Single changes to a minibinder against the RelE toxin

The target is the addiction module toxin RelE from Chryseolinea.

Target sequence: MITFTVARISQFDSTIQRVYKLIRDSKCLLDPFIEEYEDSNLEGELTAIYQIIEDVANCKVHPKCKKLRLGKSKIQGYEAKSKHLRTYFFHEKGTGQIVVIGGTKKNQAQDIDRFKKIIKEYQRFKGG

Starting binder sequence: QLEQLIKQLEQQIDELYKQMYQLRDEYQEKDEQLEEQAEQASGQQKQQIEQQMKQLLQEFVKQIEQLHKQAEKLRKELKEAEKQYEEQQEQQ

Predicted structure:
């Protein structure tokens, strides 16, 4: 059985909405993405993505935050965009913003499909 | 009375956010079209398209800031009304 928990992202301690990273079967799905790019020539884009997430968590509509159509899902997904990087998150009423995975522009279609699959798994976990 | 005020403020905030979402969607559609054109262009053509994208973003930012200010004012009023409602309930 797939299980989920959430962990606060400490950088966003003072935002209006709380911000979490998703943990799937005891593994944070976001961490490999952060580790790959935090000490790279794309570190600046990672910082820009974090600023987008912070703005959204402060109830600001941001030009680089794209609404994702997740088919039949009731969960509203979002894509925070930089030139080469993407980060995928969703809003859960009562919880806040939950950051799931990151990727590149090149792999956008594959990453959106993976995001949709994780959302379906999460919904089954929450709703039984 | 406070319950009705809270509902009215929530509805006004919702309407402002609907306007902001529509503005963002329109901006993003135009920006994506310009980005595609810029990727296919070179030299001065690309530079002109990128300048148009910058101007489009600046226009969006001006418009969205007005709506955010209105929403922020309404959110402060809502928070105050909710505080008064909670105090009224604690006295009963």
């Amino acid at each position: 059985m797939i299980t989920f928990t959430v962990a606060r992202i400490s950088q966003f301690d003072s935002t209006i909405q709380r911000v979490y990273k998703l943990i799937r079967d005891s593994k944070c799905l976001l961490d490999p993405f952060i580790e790959e790019y935090e000490d790279s020539n794309l570190e600046g884009e990672l910082t820009a993505i974090y600023q987008i997430i912070e703005d959204v968590a402060n109830c600001k509509v941001h030009p680089k935050c794209k609404k994702l159509r997740l088919g039949k899902s009731k969960i509203q997904g979002y894509e925070a965009k930089s030139k080469h990087l993407r980060t995928y998150f969703f809003h859960e009423k009562g919880t806040g913003q939950i950051v799931v995975i990151g990727g590149t522009k090149k792999n956008q279609a594959q990453d959106i499909d993976r995001f949709k699959k994780i959302i379906k798994e999460y919904q089954r976990f929450k709703g039984g | 009375q406070l319950e009705q005020l809270i509902k009215q403020l929530e509805q006004q905030i919702d309407e402002l956010y609907k306007q902001m979402y529509q503005l963002r969607d329109e901006y993003q559609e135009k920006d994506e079209q310009l980005e595609e054109q810029a990727e296919q262009a070179s030299g001065q053509q690309k530079q002109q398209i990128e300048q148009q994208m910058k101007q489009l973003l600046q226009e969006f930012v001006k418009q969205i800031e007005q709506l955010h200010k209105q929403a922020e004012k309404l959110r402060k009023e809502l928070k105050e009304a909710e505080k008064q409602y909670e105090e009224q309930q604690e006295q009963q």

All structures and binding effects described here are computed predictions, not measurements.

The first variant carries E32W in helix 1 of the binder, where the glutamate forms salt bridges with target K66 and K81. The modelled interface deteriorates sharply. The binder adopts a different pose, with the tryptophan resting against target R69 and S73. Losing a charge partner for the lysines, while gaining a bulky ring, probably makes the original arrangement less favorable. The starting design remains the parent sequence.

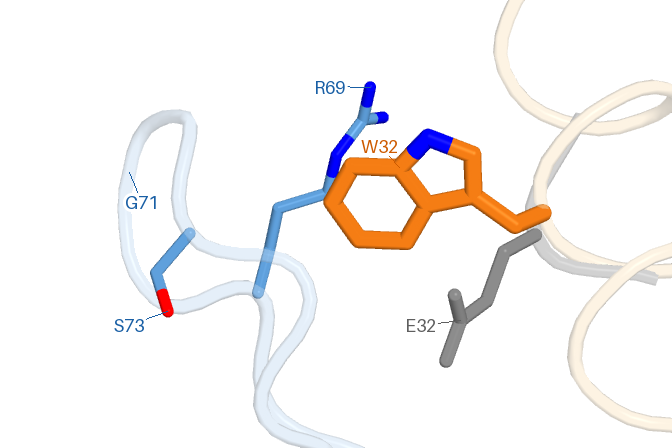
E32W near target R69, G71 and S73, with the old binder overlaid on the new pose, the old side chain in gray, the new one in orange and target residues in blue. In every panel, a dashed line is a polar contact in that particular model; the text counts only contacts that most of the models share.

R24Y replaces a helix 1 arginine that lies against target V61 and hydrogen bonds to the backbone of target C65. The change is predicted to be very harmful and is discarded. The variant cannot be placed reliably on the target. A rigid ring may be unable to follow the path of the long, flexible arginine.

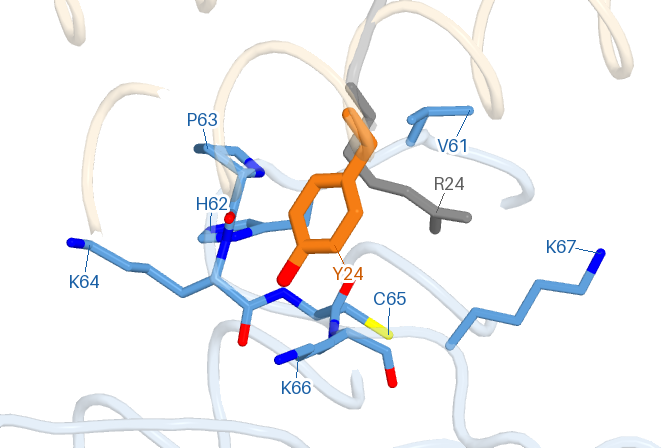
R24Y beside target residues V61 to K67, with the variant overlaid on the parent's pose.

In helix 2, F60N exchanges a phenylalanine that sits against P63 in a target loop. The modelled interface deteriorates greatly, and F60 is retained. No dependable binding arrangement emerges. Aromatic rings stack well against proline, and a small polar amide probably cannot supply an equivalent surface.

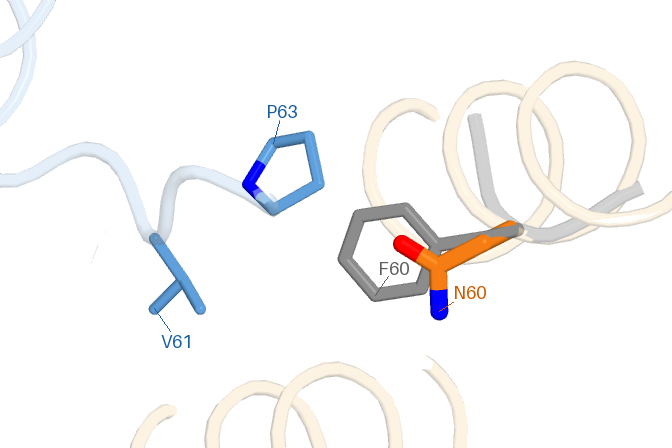
F60N with target V61 and P63, the variant overlaid on the parent's pose.

Binder Y27 contacts the same target proline from helix 1, and the next variant carries Y27W. This is predicted to be strongly harmful, so the tyrosine stays. The binder's placement becomes uncertain. Since tryptophan is also aromatic, the likely difficulty is the size and shape of its double ring.

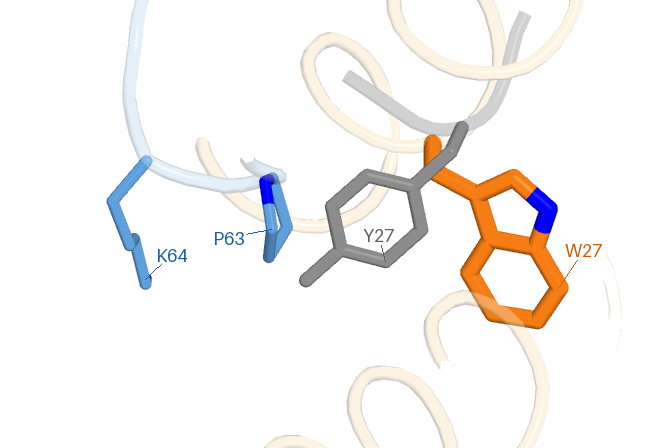
Y27W with target P63 and K64.

Q28Y alters a helix 1 glutamine that hydrogen bonds to the backbone of target P63 and C65 and touches target K66. A large deterioration of the modelled interface follows, and the change is dropped. The prediction does not settle on a trustworthy pose. A glutamine amide can both donate and accept hydrogen bonds at a well-defined reach, a geometry that tyrosine is unlikely to reproduce.

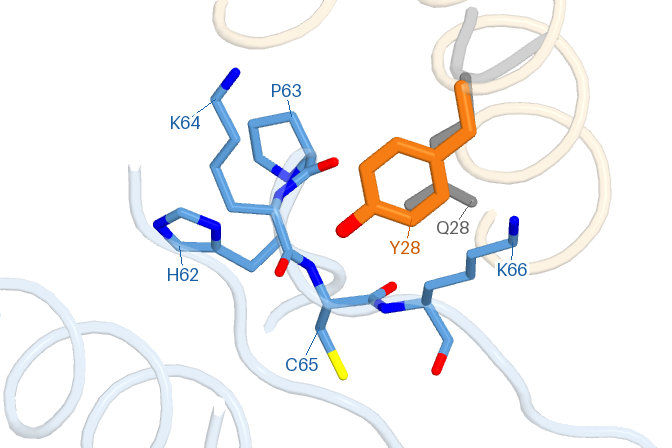
Q28Y beside target residues H62 to K66, with the variant overlaid on the parent's pose.

I64L changes the branching of a helix 2 side chain that rests against target V61. The change is predicted to be harmful and is not kept. Leucine still touches V61, so the contacts do not explain the result. Its different shape may fit less well among the neighboring side chains.

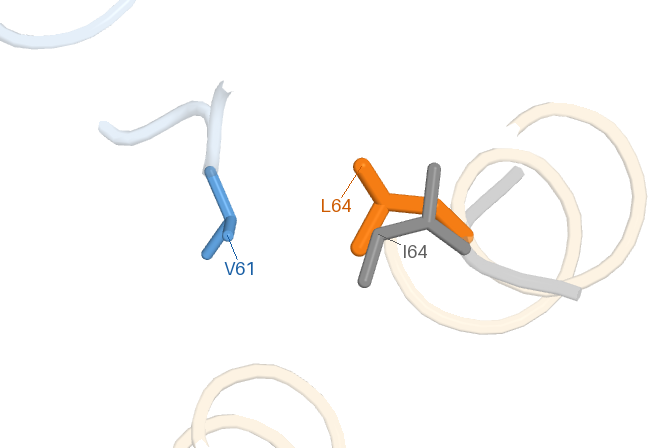
I64L with target V61.

Far along helix 1, E39R replaces a glutamate that forms a salt bridge with K105, in another target loop. The modelled interface deteriorates severely, leaving the parent sequence as it is. The variant has no reliable docked position. A plausible cause is that the reversed charge turns attraction to the lysine into repulsion.

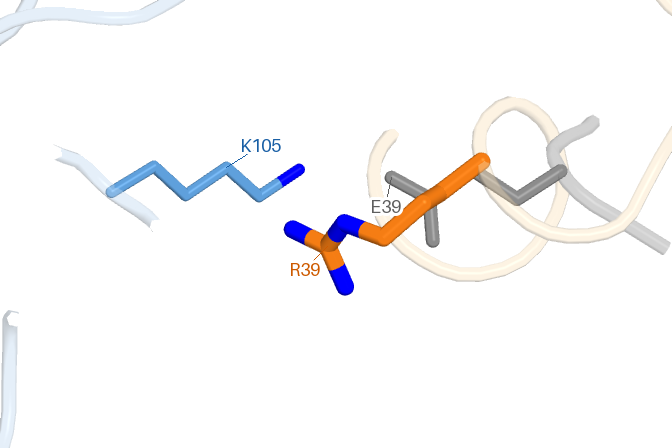
E39R with target K105, the variant overlaid on the parent's pose.

H68Q acts on a helix 2 histidine that contacts target K60 and V61 and hydrogen bonds to the V61 backbone. The modelled interface improves, and this variant becomes the parent sequence. The glutamine stays against K60 and hydrogen bonds to the backbone of target C59 instead, while binder I64 loses its contact with target V61. A polar side chain without a rigid ring may sit more comfortably along this part of the loop, although the contacts alone do not establish why.

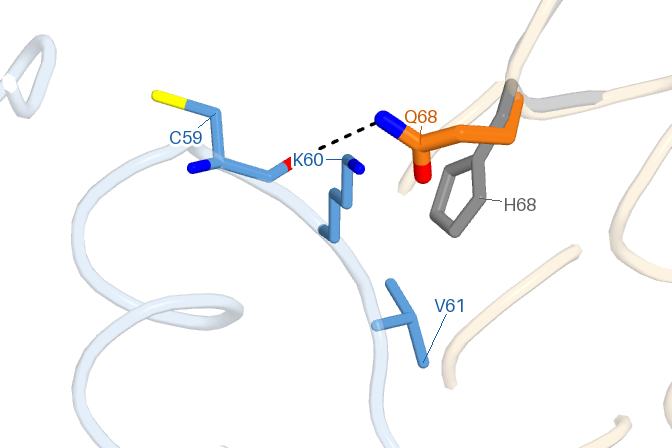
H68Q with target C59, K60 and V61.

On this new parent, Q28N shortens the glutamine that hydrogen bonds to the backbone of target P63 and C65. The change is predicted to be highly harmful and is set aside. Asparagine only grazes target P63, C65 and K66. Binder R24 also loses its hydrogen bond to C65, and the salt bridges from binder D31 to target K64 and from binder E32 to target K81 disappear. The amide is the same but sits one carbon closer to the helix, which suggests that reach matters and that Q28 helps hold its neighbors in register.

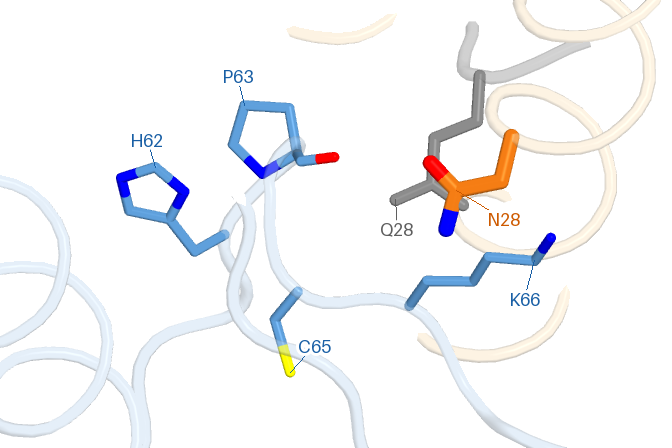
Q28N with target H62, P63, C65 and K66.

V61Y concerns the binder's own V61, a helix 2 residue with no persistent target contact. The change is predicted to be helpful and joins H68Q in the parent sequence. The tyrosine reaches target P63. Binder Y27 gains a hydrogen bond to target K64 and binder I64 regains contact with target V61, while the hydrogen bonds from binder R24 to target C65 and from binder Q68 to target C59 are lost. The benefit probably comes from more complete enclosure of the proline by a ring that extends farther than valine.

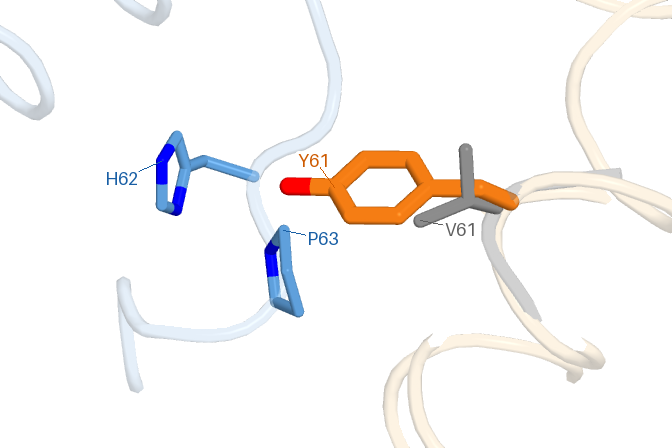
Binder V61Y with target H62 and P63.

Y17F removes the hydroxyl from a helix 1 tyrosine that hydrogen bonds to the backbone of target C59 and lies against target V61. The modelled interface deteriorates, and Y17 is kept. Phenylalanine touches both C59 and V61 but cannot make the hydrogen bond. Binder Q68 recovers its own bond to the C59 backbone, apparently without compensating, so the tyrosine hydroxyl seems to contribute something beyond the ring.

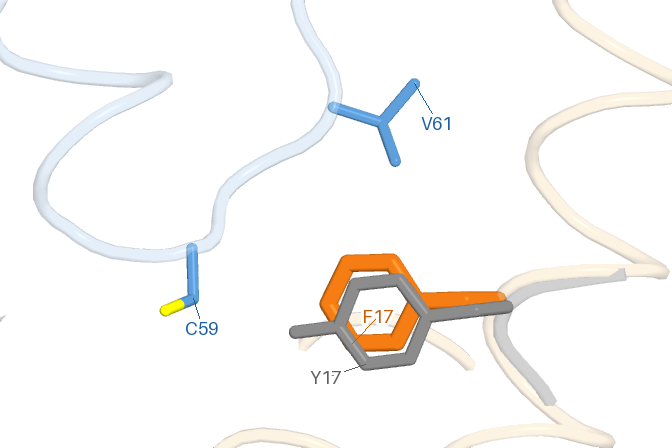
Y17F with target C59 and V61.

With E39K, a lysine takes the place of the binder glutamate paired with target K105. The predicted effect is very harmful, and the change is rejected. The new lysine makes no lasting target contact, although binder Y17 gains some contact with target C59. Together with E39R, this suggests that a positive charge is poorly suited to facing K105.

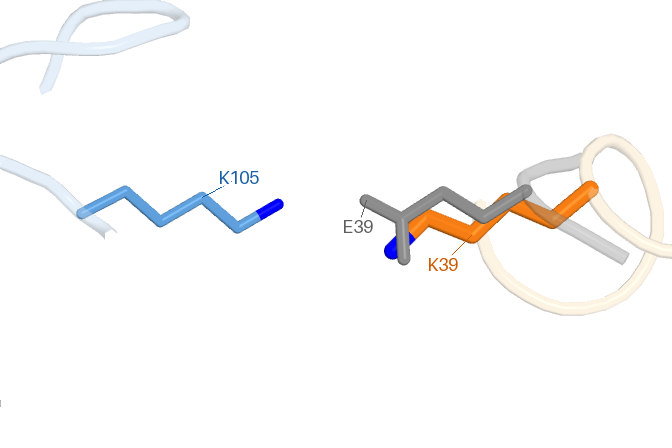
E39K with target K105.

Y27V replaces the binder tyrosine that contacts target P63 and, in this parent, hydrogen bonds to target K64. The modelled interface deteriorates, so the change is not carried forward. Valine keeps neither interaction. With valine apparently too short and tryptophan probably too bulky, tyrosine seems well matched to this space.

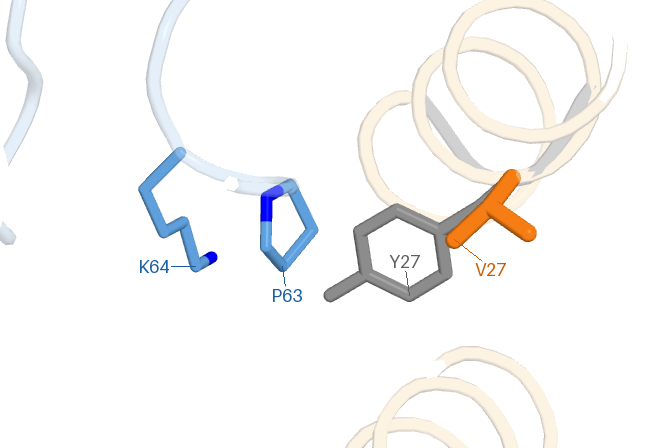
Y27V with target P63 and K64.

Y17R substitutes arginine for the binder tyrosine that bonds to the target C59 backbone and touches target V61. This change is predicted to be severely harmful and is discarded. The arginine does not engage the target consistently. Binder R75 picks up a hydrogen bond to the C59 backbone, but binder Y27, E39 and I64 lose their respective interactions with target K64, K105 and V61. Phenylalanine costs less at this position, consistent with the ring and the hydroxyl each helping to seat the binder.

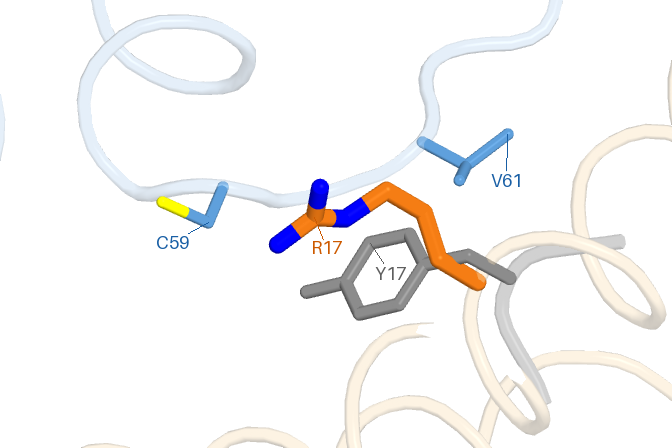
Y17R with target C59 and V61.

Q68D places a shorter, acidic side chain where the binder glutamine rests against target K60. The modelled interface is essentially unchanged, and the parent keeps Q68. Aspartate makes only marginal contact with K60. Its charge may offset the lost contact, or the earlier benefit at this position may owe more to removing histidine than to any particular bond made by glutamine.

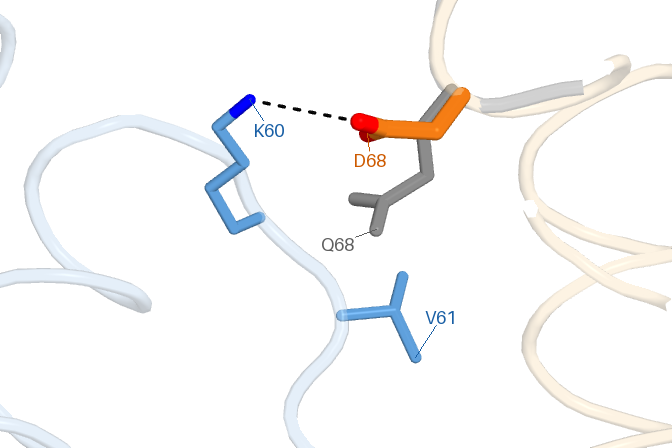
Q68D with target K60 and V61.

E65D shortens a helix 2 glutamate that has no regular contact with the target. The change is predicted to be harmless, but it offers no gain and is not adopted. Aspartate likewise stays clear of the target, and keeping the same charge outside the contact surface probably disturbs little.

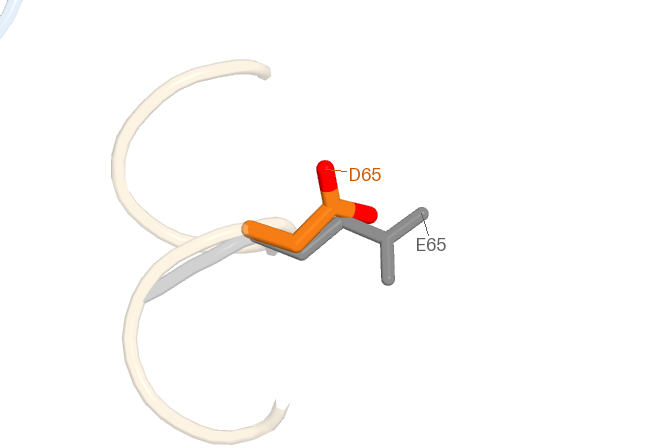
E65D, with no target residue near enough to be drawn.

F60Y adds a hydroxyl to the binder phenylalanine that sits against target P63. The modelled interface neither improves nor deteriorates appreciably, and F60 stays. Tyrosine preserves the proline contact and adds a hydrogen bond to the backbone of target V61. Set beside F60N, this points to the ring as the important feature. The extra bond may only repay the cost of moving a hydroxyl out of water.

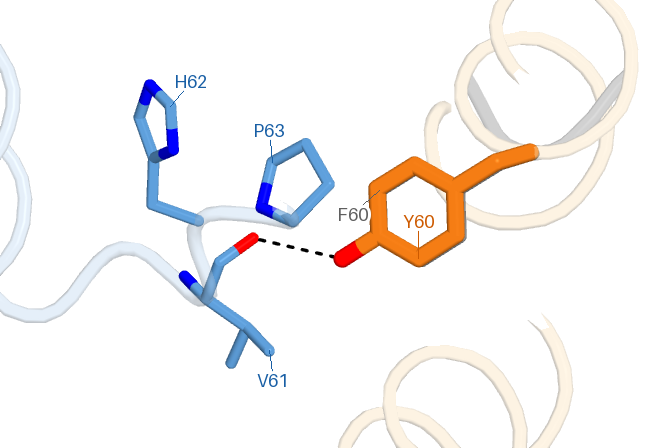
F60Y with target V61, H62 and P63.

I64V trims the binder isoleucine that touches target V61. This is predicted to be harmless, and the parent sequence is left unchanged. The valine no longer contacts the target consistently, while binder Q68 regains its hydrogen bond to the target C59 backbone. Direct contact from position 64 thus appears dispensable. Valine shares isoleucine's branching near the backbone, which may explain why it is tolerated and leucine is not, although the two are tested in different parents.

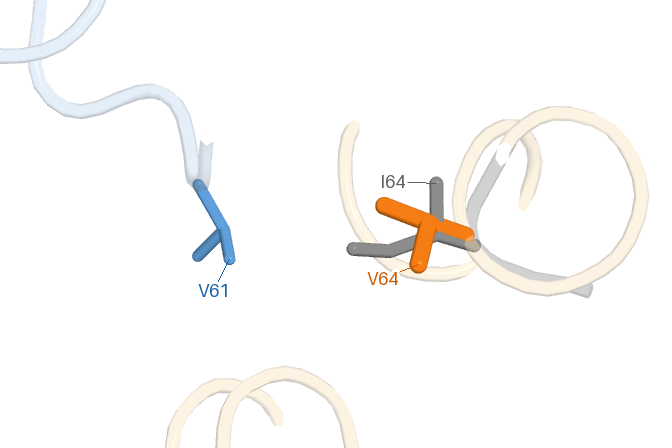
I64V with target V61.

The best design overall carries H68Q and V61Y. Its interface is predicted with confidence and improves on that of the starting design.

Final binder sequence: QLEQLIKQLEQQIDELYKQMYQLRDEYQEKDEQLEEQAEQASGQQKQQIEQQMKQLLQEFYKQIEQLQKQAEKLRKELKEAEKQYEEQQEQQ

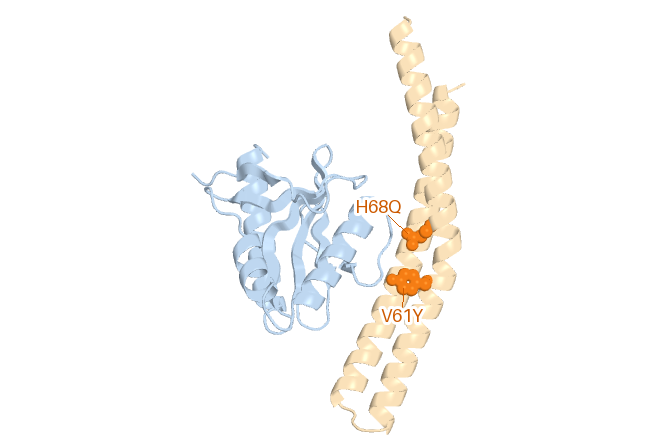
The final complex, with the target in pale blue, the binder in pale orange and the side chains that differ from the start as orange spheres.

The predictions favor a binder that encloses the target loop from C59 to K64 with aromatic and nonpolar side chains. Target P63 is surrounded by binder Y27, L57, F60 and Y61, with tyrosine preferred at 27 and 61 and either phenylalanine or tyrosine accepted at 60. Target V61 is covered by binder Y17, M20, Y21, R24 and I64. Of these, R24 is favored over tyrosine, and position 64 accepts isoleucine or valine. Exposed target backbone calls for polar groups of the right reach, namely the hydroxyl of binder Y17 for C59 and the amide of binder Q28 for P63 and C65. Beside target K60, glutamine at binder position 68 is favored over histidine, and aspartate does about as well as glutamine.

The predictions also favor acidic residues along helix 1 opposite the target's lysines: binder D31 pairs with K64, E32 with K66, and E35 and E39 with K105. Binder L57, M20, Y21, D31 and E35 are not varied, so their roles rest on modelled contacts alone. Changes to avoid are a positive charge at 39, tryptophan at 27 or 32, loss of the ring at 17, 27 or 60, loss of the hydroxyl at 17, leucine at 64, and a shorter or bulkier replacement for Q28.